# Fitting a helical minibinder to a Legionella lysozyme inhibitor domain

Burying a greasy side chain can favor binding, but burying a polar group costs water that a new partner must replace. This site, on a C-type lysozyme inhibitor domain-containing protein from Legionella, presents both kinds of chemistry. Its strands carry leucine, methionine and phenylalanine among serines and amides, and an adjoining loop mixes charged residues with a proline.

Target sequence: MKKGLAVLMVFLGFPVFAGTKTMECVLQGVSERVIFALPEKAGEMPSIDFVYPVKVSLYSLRDNNLLLMAVDSEDSSRPRLFISAQKTANQSGYDGQFMTDAGGNALQVDNGPVRCHLKQLNRPE

Starting binder, 63 residues: MIKFKNEFSKIAFEEMKEYVEDLKKKNGVDLPDFEVDIEYKSDEDVFIDLFLYLQKVLKKIKQ

The predicted pose of the binder on its target:
């Protein structure tokens, strides 16, 4: 019985998951990280979790460059997040600059250094 | 011109400016060009000014 169950597990195979790639960005002076899954196809826009709902209007990830712009999902004239980052020689990921507007009615614009890194969850369980 | 603290700040400014200029061109936005008074502004303040200018551009497109 138990050996038959182990044979069934072998027939099901060892699951090998294609990892989900995520970008995790730390914005200096902003407590919440910006985390998003990389789109699988060129031209697709990631979904960004921001303090207000946003819609990505520009996304590009090239070998050495990350570029991201998102506007308020309810007011397309209000930019909420901008990230421009370059891949570093020290393999820490991408370093760059950000701009945010985390305000409600009034603007609360901030900018500063950003550091992003790719995470790949490629762990069979 | 603008005194950037480092290469990353310079590239970020140039990339945002290019994005803004492309939006203006694609949508026929008639606004004076973005200009910077470098004597009195840090690169952080210039970046804020460009971000606010982008908002003006987006408002013109929405109208």
């Amino acid at each position: 019985m138990k050996k038959g169950l182990a044979v069934l597990m072998v027939f099901l195979g060892f699951p090998v998951f294609a990892g989900t790639k995520t970008m995790e960005c730390v914005l200096q002076g902003v407590s919440e990280r910006v985390i998003f899954a990389l789109p699988e196809k060129a031209g697709e826009m990631p979904s960004i979790d921001f303090v207000y709902p946003v819609k990505v209007s520009l996304y590009s990830l090239r070998d050495n460059n990350l570029l991201l712009m998102a506007v308020d999902s309810e007011d397309s004239s209000r930019p909420r997040l901008f990230i421009s980052a370059q891949k570093t020689a020290n393999q820490s990921g991408y370093d760059g600059q950000f701009m945010t507007d985390a305000g409600g009615n009034a603007l609360q614009v901030d900018n500063g250094p950003v550091r992003c890194h790719l995470k790949q969850l490629n762990r069979p369980e | 011109m603008i005194k950037f603290k480092n290469e990353f700040s310079k590239i970020a400014f140039e990339e945002m400016k290019e994005y803004v200029e492309d939006l203006k061109k694609k949508n026929g936005v008639d606004l004076p060009d973005f200009e910077v008074d470098i004597e009195y502004k840090s690169d952080e303040d210039v970046f804020i000014d460009l971000f606010l200018y982008l908002q003006k551009v987006l408002k013109k497109i929405k109208q």

The binder lays two helices across this surface. Every structure and outcome here is a computational forecast, with no bench measurement behind it. Each variant carries one swap in the binder and is compared with the parent sequence, the best design up to that point.

## Helix 2 beside the Pro79 loop

The first variant, Leu58Lys, is expected to reduce affinity sharply. The binder's Leu58 rests against target Ser77 and Pro79, and with lysine there the complex cannot be modelled reliably. Trading a compact hydrocarbon for a flexible, charged chain probably spoils the fit against the proline ring.

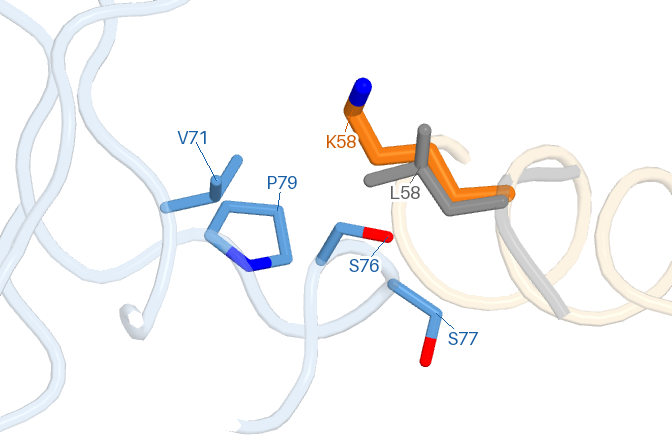
Leu58Lys near target Val71, Ser76, Ser77 and Pro79, with the old side chain gray, the new one orange and the target's residues blue. These views use one predicted model apiece and draw its polar contacts as dashes; the text follows the consensus of the predictions, so the two can differ.

With Leu58Ile, predicted affinity falls steeply. Isoleucine still touches target Ser77 and Pro79, but helix 1 sits differently: binder Tyr19 loses its hydrogen bond to target Ser57, Glu15 leaves target Leu67, and Ala12 and Met16 gain contact with target Ser84. As the two residues are isomers, the likely problem is shape, since isoleucine branches right next to the backbone.

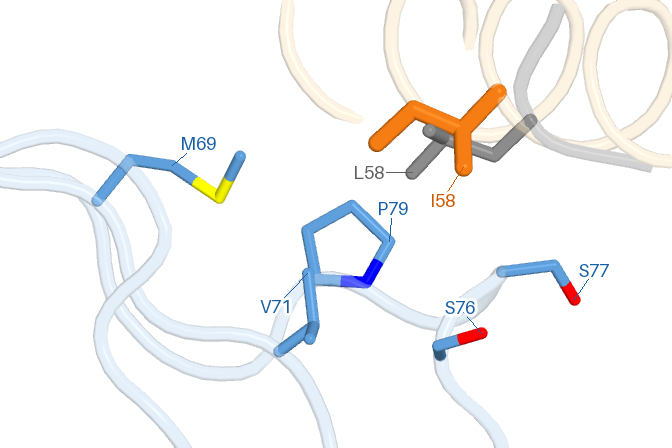
Leu58Ile with target Met69, Val71, Ser76, Ser77 and Pro79.

Leu54Glu is predicted to be very harmful. One helical turn from position 58, the binder's Leu54 lies against target Met69 and Pro79. The variant yields no dependable arrangement to inspect, but neither neighbor offers a carboxylate a good replacement for its water.

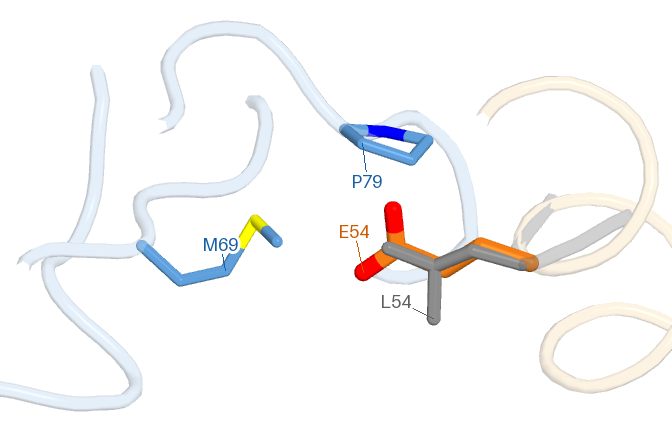
Leu54Glu laid onto the parent's pose, beside target Met69 and Pro79.

## Helix 1 over the strands

For Ala12Leu, the prediction is a large loss of affinity. The binder's alanine touches target Gln97, while leucine also reaches Phe82, Ser84 and Phe98. Alongside that added contact, the hydrogen bonds from binder Tyr19 to target Ser57 and from the Glu44 backbone to target Asn111 disappear. I suspect the larger side chain wedges the binder out of its seat.

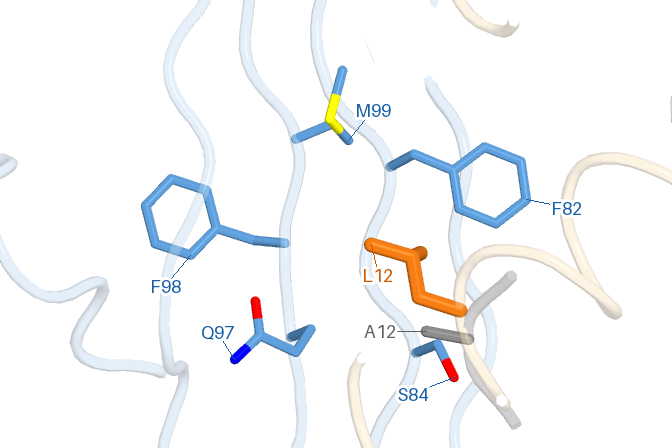
Ala12Leu among target Phe82, Ser84, Gln97, Phe98 and Met99.

## Along helix 2

Leu58Val is expected to reduce affinity greatly. The leucine's contacts with target Ser77 and Pro79 give way to a complex too uncertain to read. Valine branches at the β carbon as isoleucine does, is shorter still, and suits a helix less well than leucine, any of which could contribute.

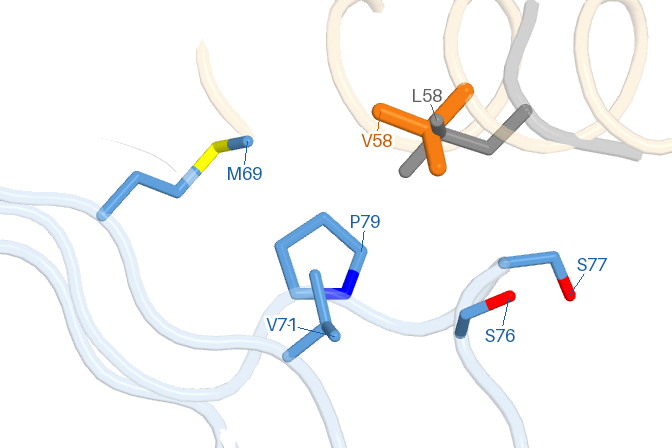
Leu58Val with target Met69, Val71, Ser76, Ser77 and Pro79.

Gln55Glu leaves predicted affinity about where it was, and the parent sequence stays. Both side chains lean against target Pro79. Glutamate is tolerated here, next door to position 54, presumably because the stem of the side chain makes the contact while its tip stays in water.

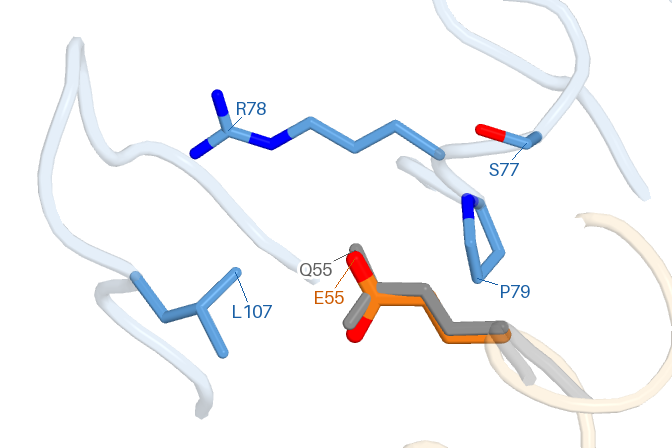
Gln55Glu near target Ser77, Arg78, Pro79 and Leu107.

Phe51Trp is expected to enhance affinity, and it becomes the new parent sequence. The binder's phenylalanine touches target Pro79, Met99, Asp101 and Val109. Tryptophan keeps Pro79 and Met99 and, in this model, exchanges the others for Met69, Arg80, Leu81 and Phe82. The broader indole appears to cover more of this largely nonpolar floor, enough to outweigh the loss of binder Ser9's hydrogen bond to target Gln97 and Ile48's contact with target Val109.

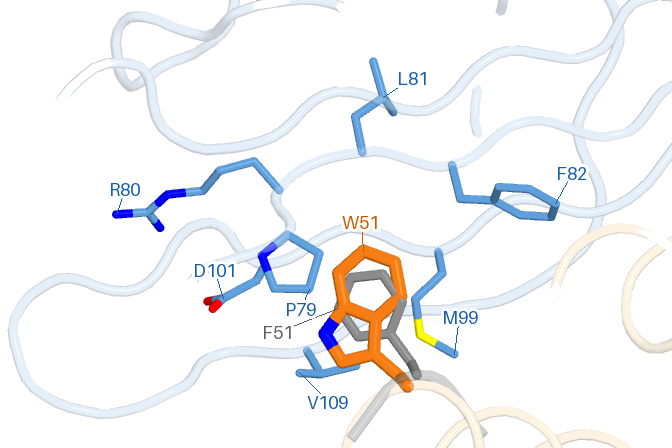
Phe51Trp with target Pro79, Arg80, Leu81, Phe82, Met99, Asp101 and Val109.

## The polar patch at Asn65 and Ser84

On the Trp51 parent, Glu15Asn is predicted to be harmless, without being a gain, and is not kept. The binder's glutamate hydrogen bonds to target Asn65 and Ser84 and lies against Leu67. The shorter asparagine retains Ser84 and Leu67 but gives up Asn65, while helix 2 loses some contact with target Met99 and Asn111. Neither the negative charge nor the Asn65 bond seems essential.

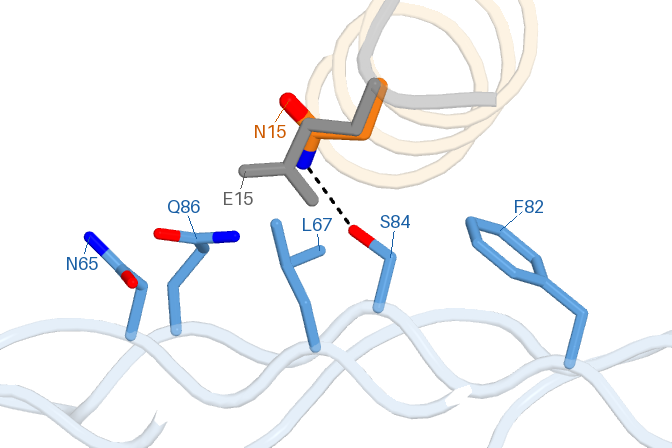
Glu15Asn with target Asn65, Leu67, Phe82, Ser84 and Gln86.

## The Met69 and Pro79 patch

Predicted affinity drops a long way with Leu54Arg. Where the binder's leucine spans target Met69 and Pro79, arginine leaves no convincing bound geometry. With both signs of charge now faring badly, the simplest reading is that this patch needs a nonpolar partner.

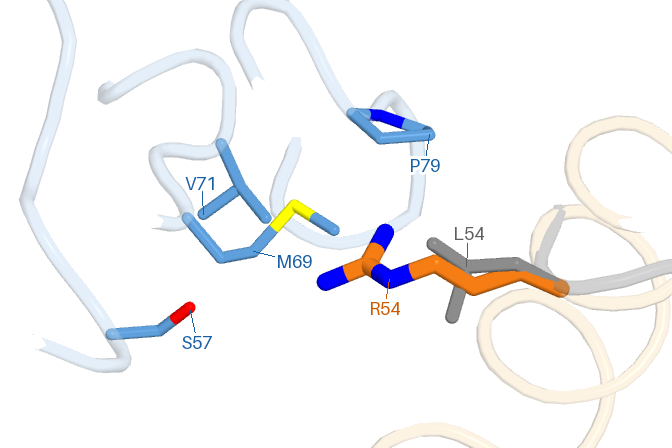
Leu54Arg laid onto the parent's pose, near target Ser57, Met69, Val71 and Pro79.

## The rim from Gln86 to Asn111

Phe8Lys makes no clear difference to predicted affinity, so the parent stands. The binder's phenyl ring lies across target Gln86, Asp95 and Gly96, and lysine keeps the latter two. No salt bridge to Asp95 appears, but this polar edge probably lets the amino group remain hydrated.

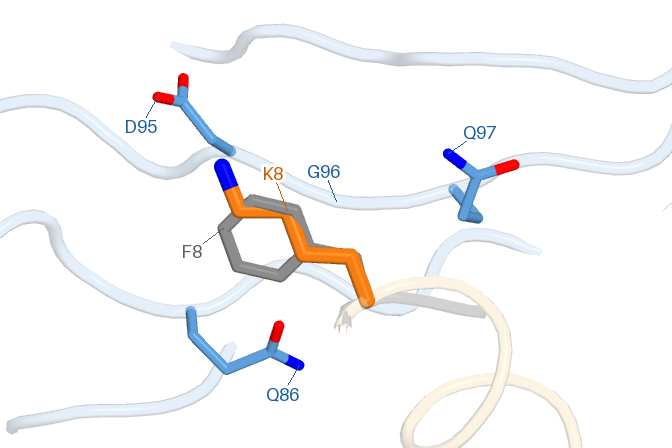
Phe8Lys beside target Gln86, Asp95, Gly96 and Gln97.

Glu44Ser is predicted to be neutral and is set aside. Near the start of helix 2, the binder's glutamate brushes target Asn111, and serine makes a hydrogen bond to it instead. An exposed hydrogen bond competes with water, which may be why this one brings no net benefit.

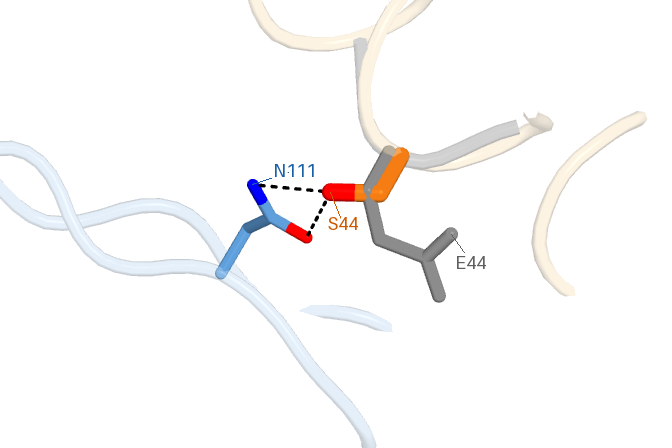
Glu44Ser next to target Asn111.

With Ile48Ala, predicted affinity holds steady and the parent is retained. The binder's isoleucine sits against target Met99, whereas alanine only grazes Met99 and Asn111. Removing most of a hydrophobic side chain at no evident cost suggests that it contributes little in this background.

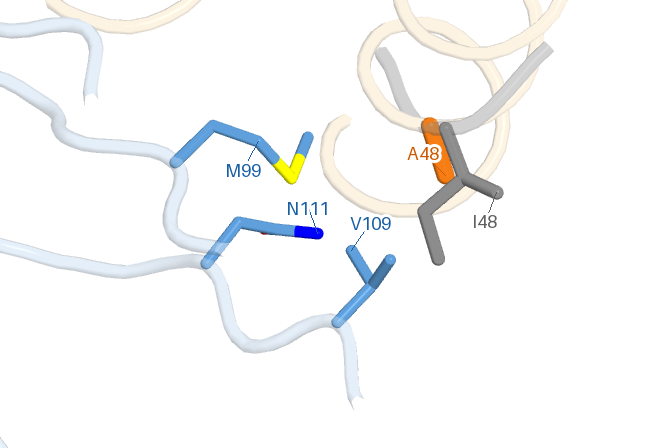
Ile48Ala near target Met99, Val109 and Asn111.

Phe8Leu is expected neither to enhance nor to reduce affinity, and is not carried forward. Leucine covers the same target residues as the ring, Gln86, Asp95 and Gly96, so aromaticity seems unnecessary. Farther away, binder Ile48 slips off target Met99 and Trp51 off target Met69, without apparent penalty.

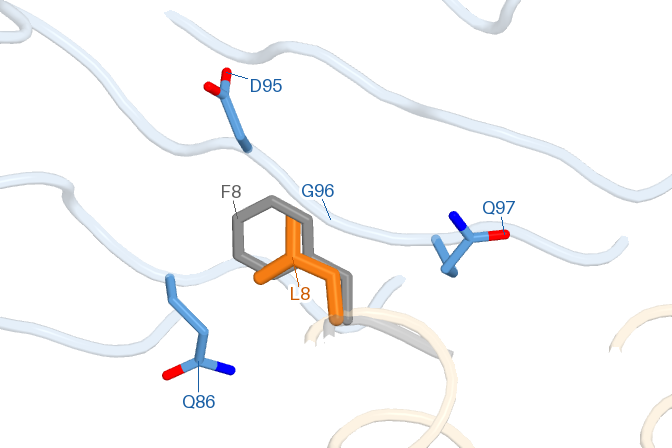
Phe8Leu beside target Gln86, Asp95, Gly96 and Gln97.

## The loop at Ser77

Leu58Val, now made with Trp51 present, is predicted to be severely harmful. This time the contacts can be read: valine still meets target Ser77 but no longer reaches Pro79, and binder Ile48 loses target Met99. Lost reach is a plausible part of the damage, although isoleucine did badly even while touching Pro79. Leucine's length and branching seem to matter together.

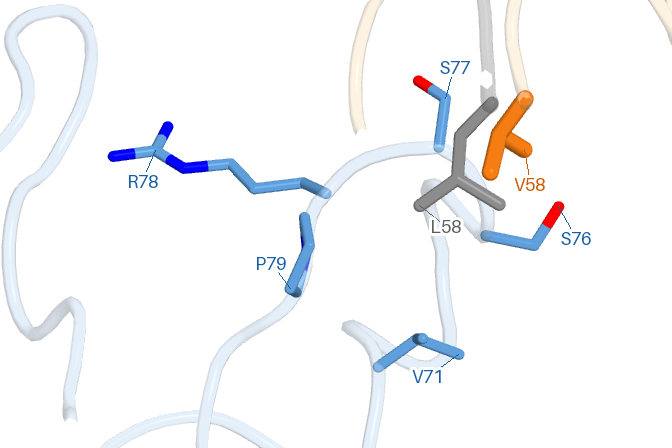
Leu58Val with target Val71, Ser76, Ser77, Arg78 and Pro79.

## Around the Gln97 and Met99 strand

Ser9Ala has little effect on predicted affinity, and serine stays. In this parent the binder's Ser9 only skims target Gln97. Alanine settles against that glutamine while binder Ile48 loses target Met99, so the hydroxyl appears dispensable.

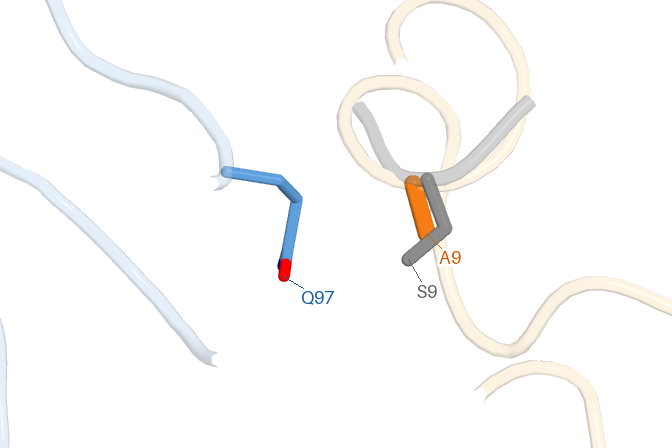
Ser9Ala next to target Gln97.

Ile48Val is predicted to be harmless but no better, leaving the parent unchanged. Valine trades the isoleucine's contact with target Met99 for glancing approaches to Met99, Val109 and Asn111. Binder Ser9 regains its hydrogen bond to target Gln97, and Trp51 loses target Met69. As with alanine, bulk at position 48 seems to count for little.

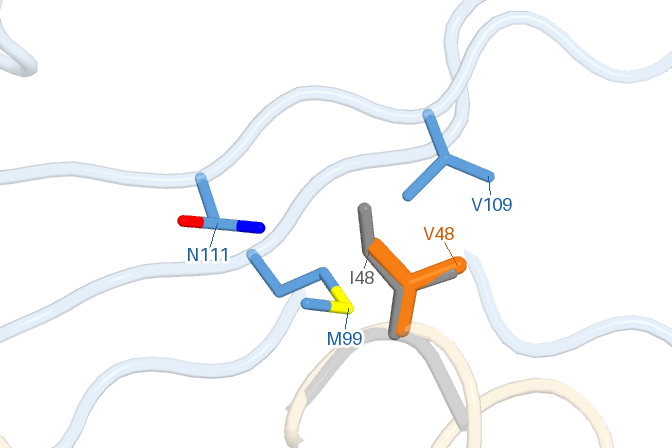
Ile48Val near target Met99, Val109 and Asn111.

Predicted affinity rises with Phe47Leu, which joins Trp51 in the parent sequence. The binder's phenylalanine touches target Phe82, Met99 and Asn111, while leucine keeps only Met99. Its neighbors adjust: binder Met16 gains target Met99, Ser9 hydrogen bonds to target Gln97, and Trp51 picks up target Thr100 while leaving Met69 and Phe82. Binder Ile48 also loses Met99. The contacts do not settle why this helps, though a smaller residue one turn from the indole may relieve crowding.

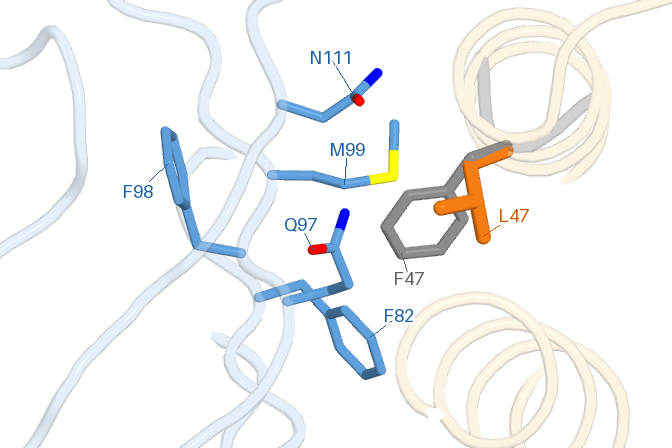
Phe47Leu with target Phe82, Gln97, Phe98, Met99 and Asn111.

## The outer reaches of helix 1

Phe8Lys, made on the parent carrying Leu47 and Trp51, leaves predicted affinity essentially level and is not adopted. Compared with phenylalanine, lysine keeps target Gly96, drops Asp95 and hydrogen bonds to Gln86, while binder Ser9 loses its bond to target Gln97. These look like exchanges among exposed contacts of similar, modest value.

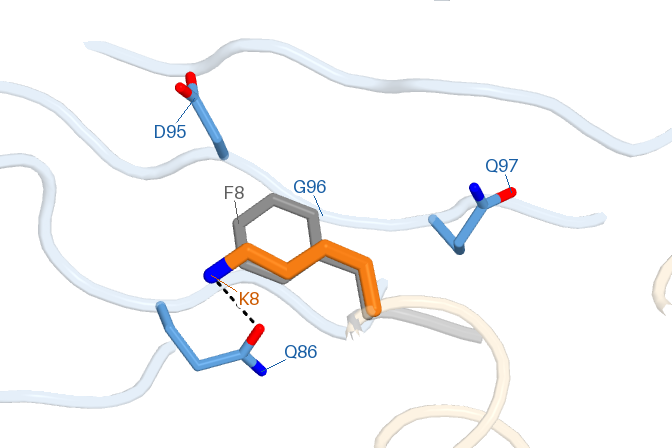
Phe8Lys beside target Gln86, Asp95, Gly96 and Gln97.

Val20Ile is predicted to be neither helpful nor harmful, and valine remains. Neither residue makes lasting contact with the target. Binder Leu47 gains target Gln97 and Trp51 regains target Phe82, but these indirect adjustments bring no discernible advantage.

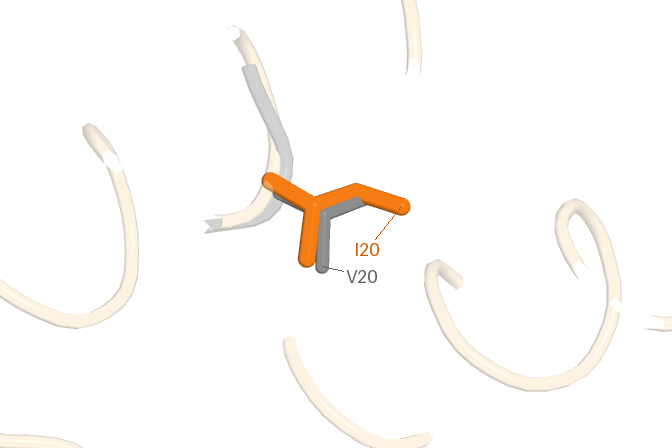
Val20Ile, with no target residue close enough to be drawn.

## The whole interface

The best design carries Phe51Trp and Phe47Leu. Its predicted affinity is far above that of the starting binder, and its interface is modelled with confidence.

Final sequence: MIKFKNEFSKIAFEEMKEYVEDLKKKNGVDLPDFEVDIEYKSDEDVLIDLWLYLQKVLKKIKQ

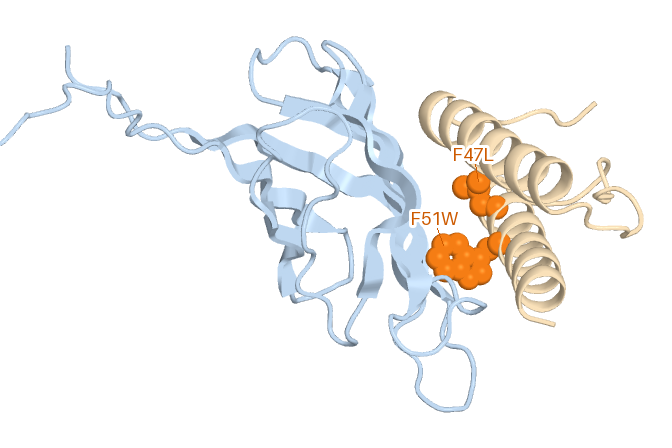
The final complex, with the target pale blue, the binder pale orange and the side chains that differ from the start, Leu47 and Trp51, as orange spheres.

The predictions favor a nonpolar stripe along helix 2, with a particular shape at each position. Binder position 51 prefers the broad ring of tryptophan, which in the final model spans target Pro79 to Leu81, Met99 to Asp101, and Val109. Beside it, position 47 does better with leucine than phenylalanine against target Met99, a preference tested only with Trp51 present. Position 54 favors leucine over either charge against target Met69 and Pro79. Position 58 favors leucine over lysine, isoleucine or valine against target Ser77 and Pro79.

On helix 1, the predictions favor keeping binder position 12 small, as alanine, opposite target Gln97. Positions 8, 9, 15, 20, 44, 48 and 55 accept the swaps tried, so they offer some freedom but no sign of gain. Binder Met16 against target Phe82 and Met99, Tyr19 bonded to target Ser57, and Lys62 paired with target Asp75 all appear in the final model, though none is tested directly.

The changes to avoid, on these predictions, are charge at binder positions 54 and 58, β-branching at 58, and added bulk at 12.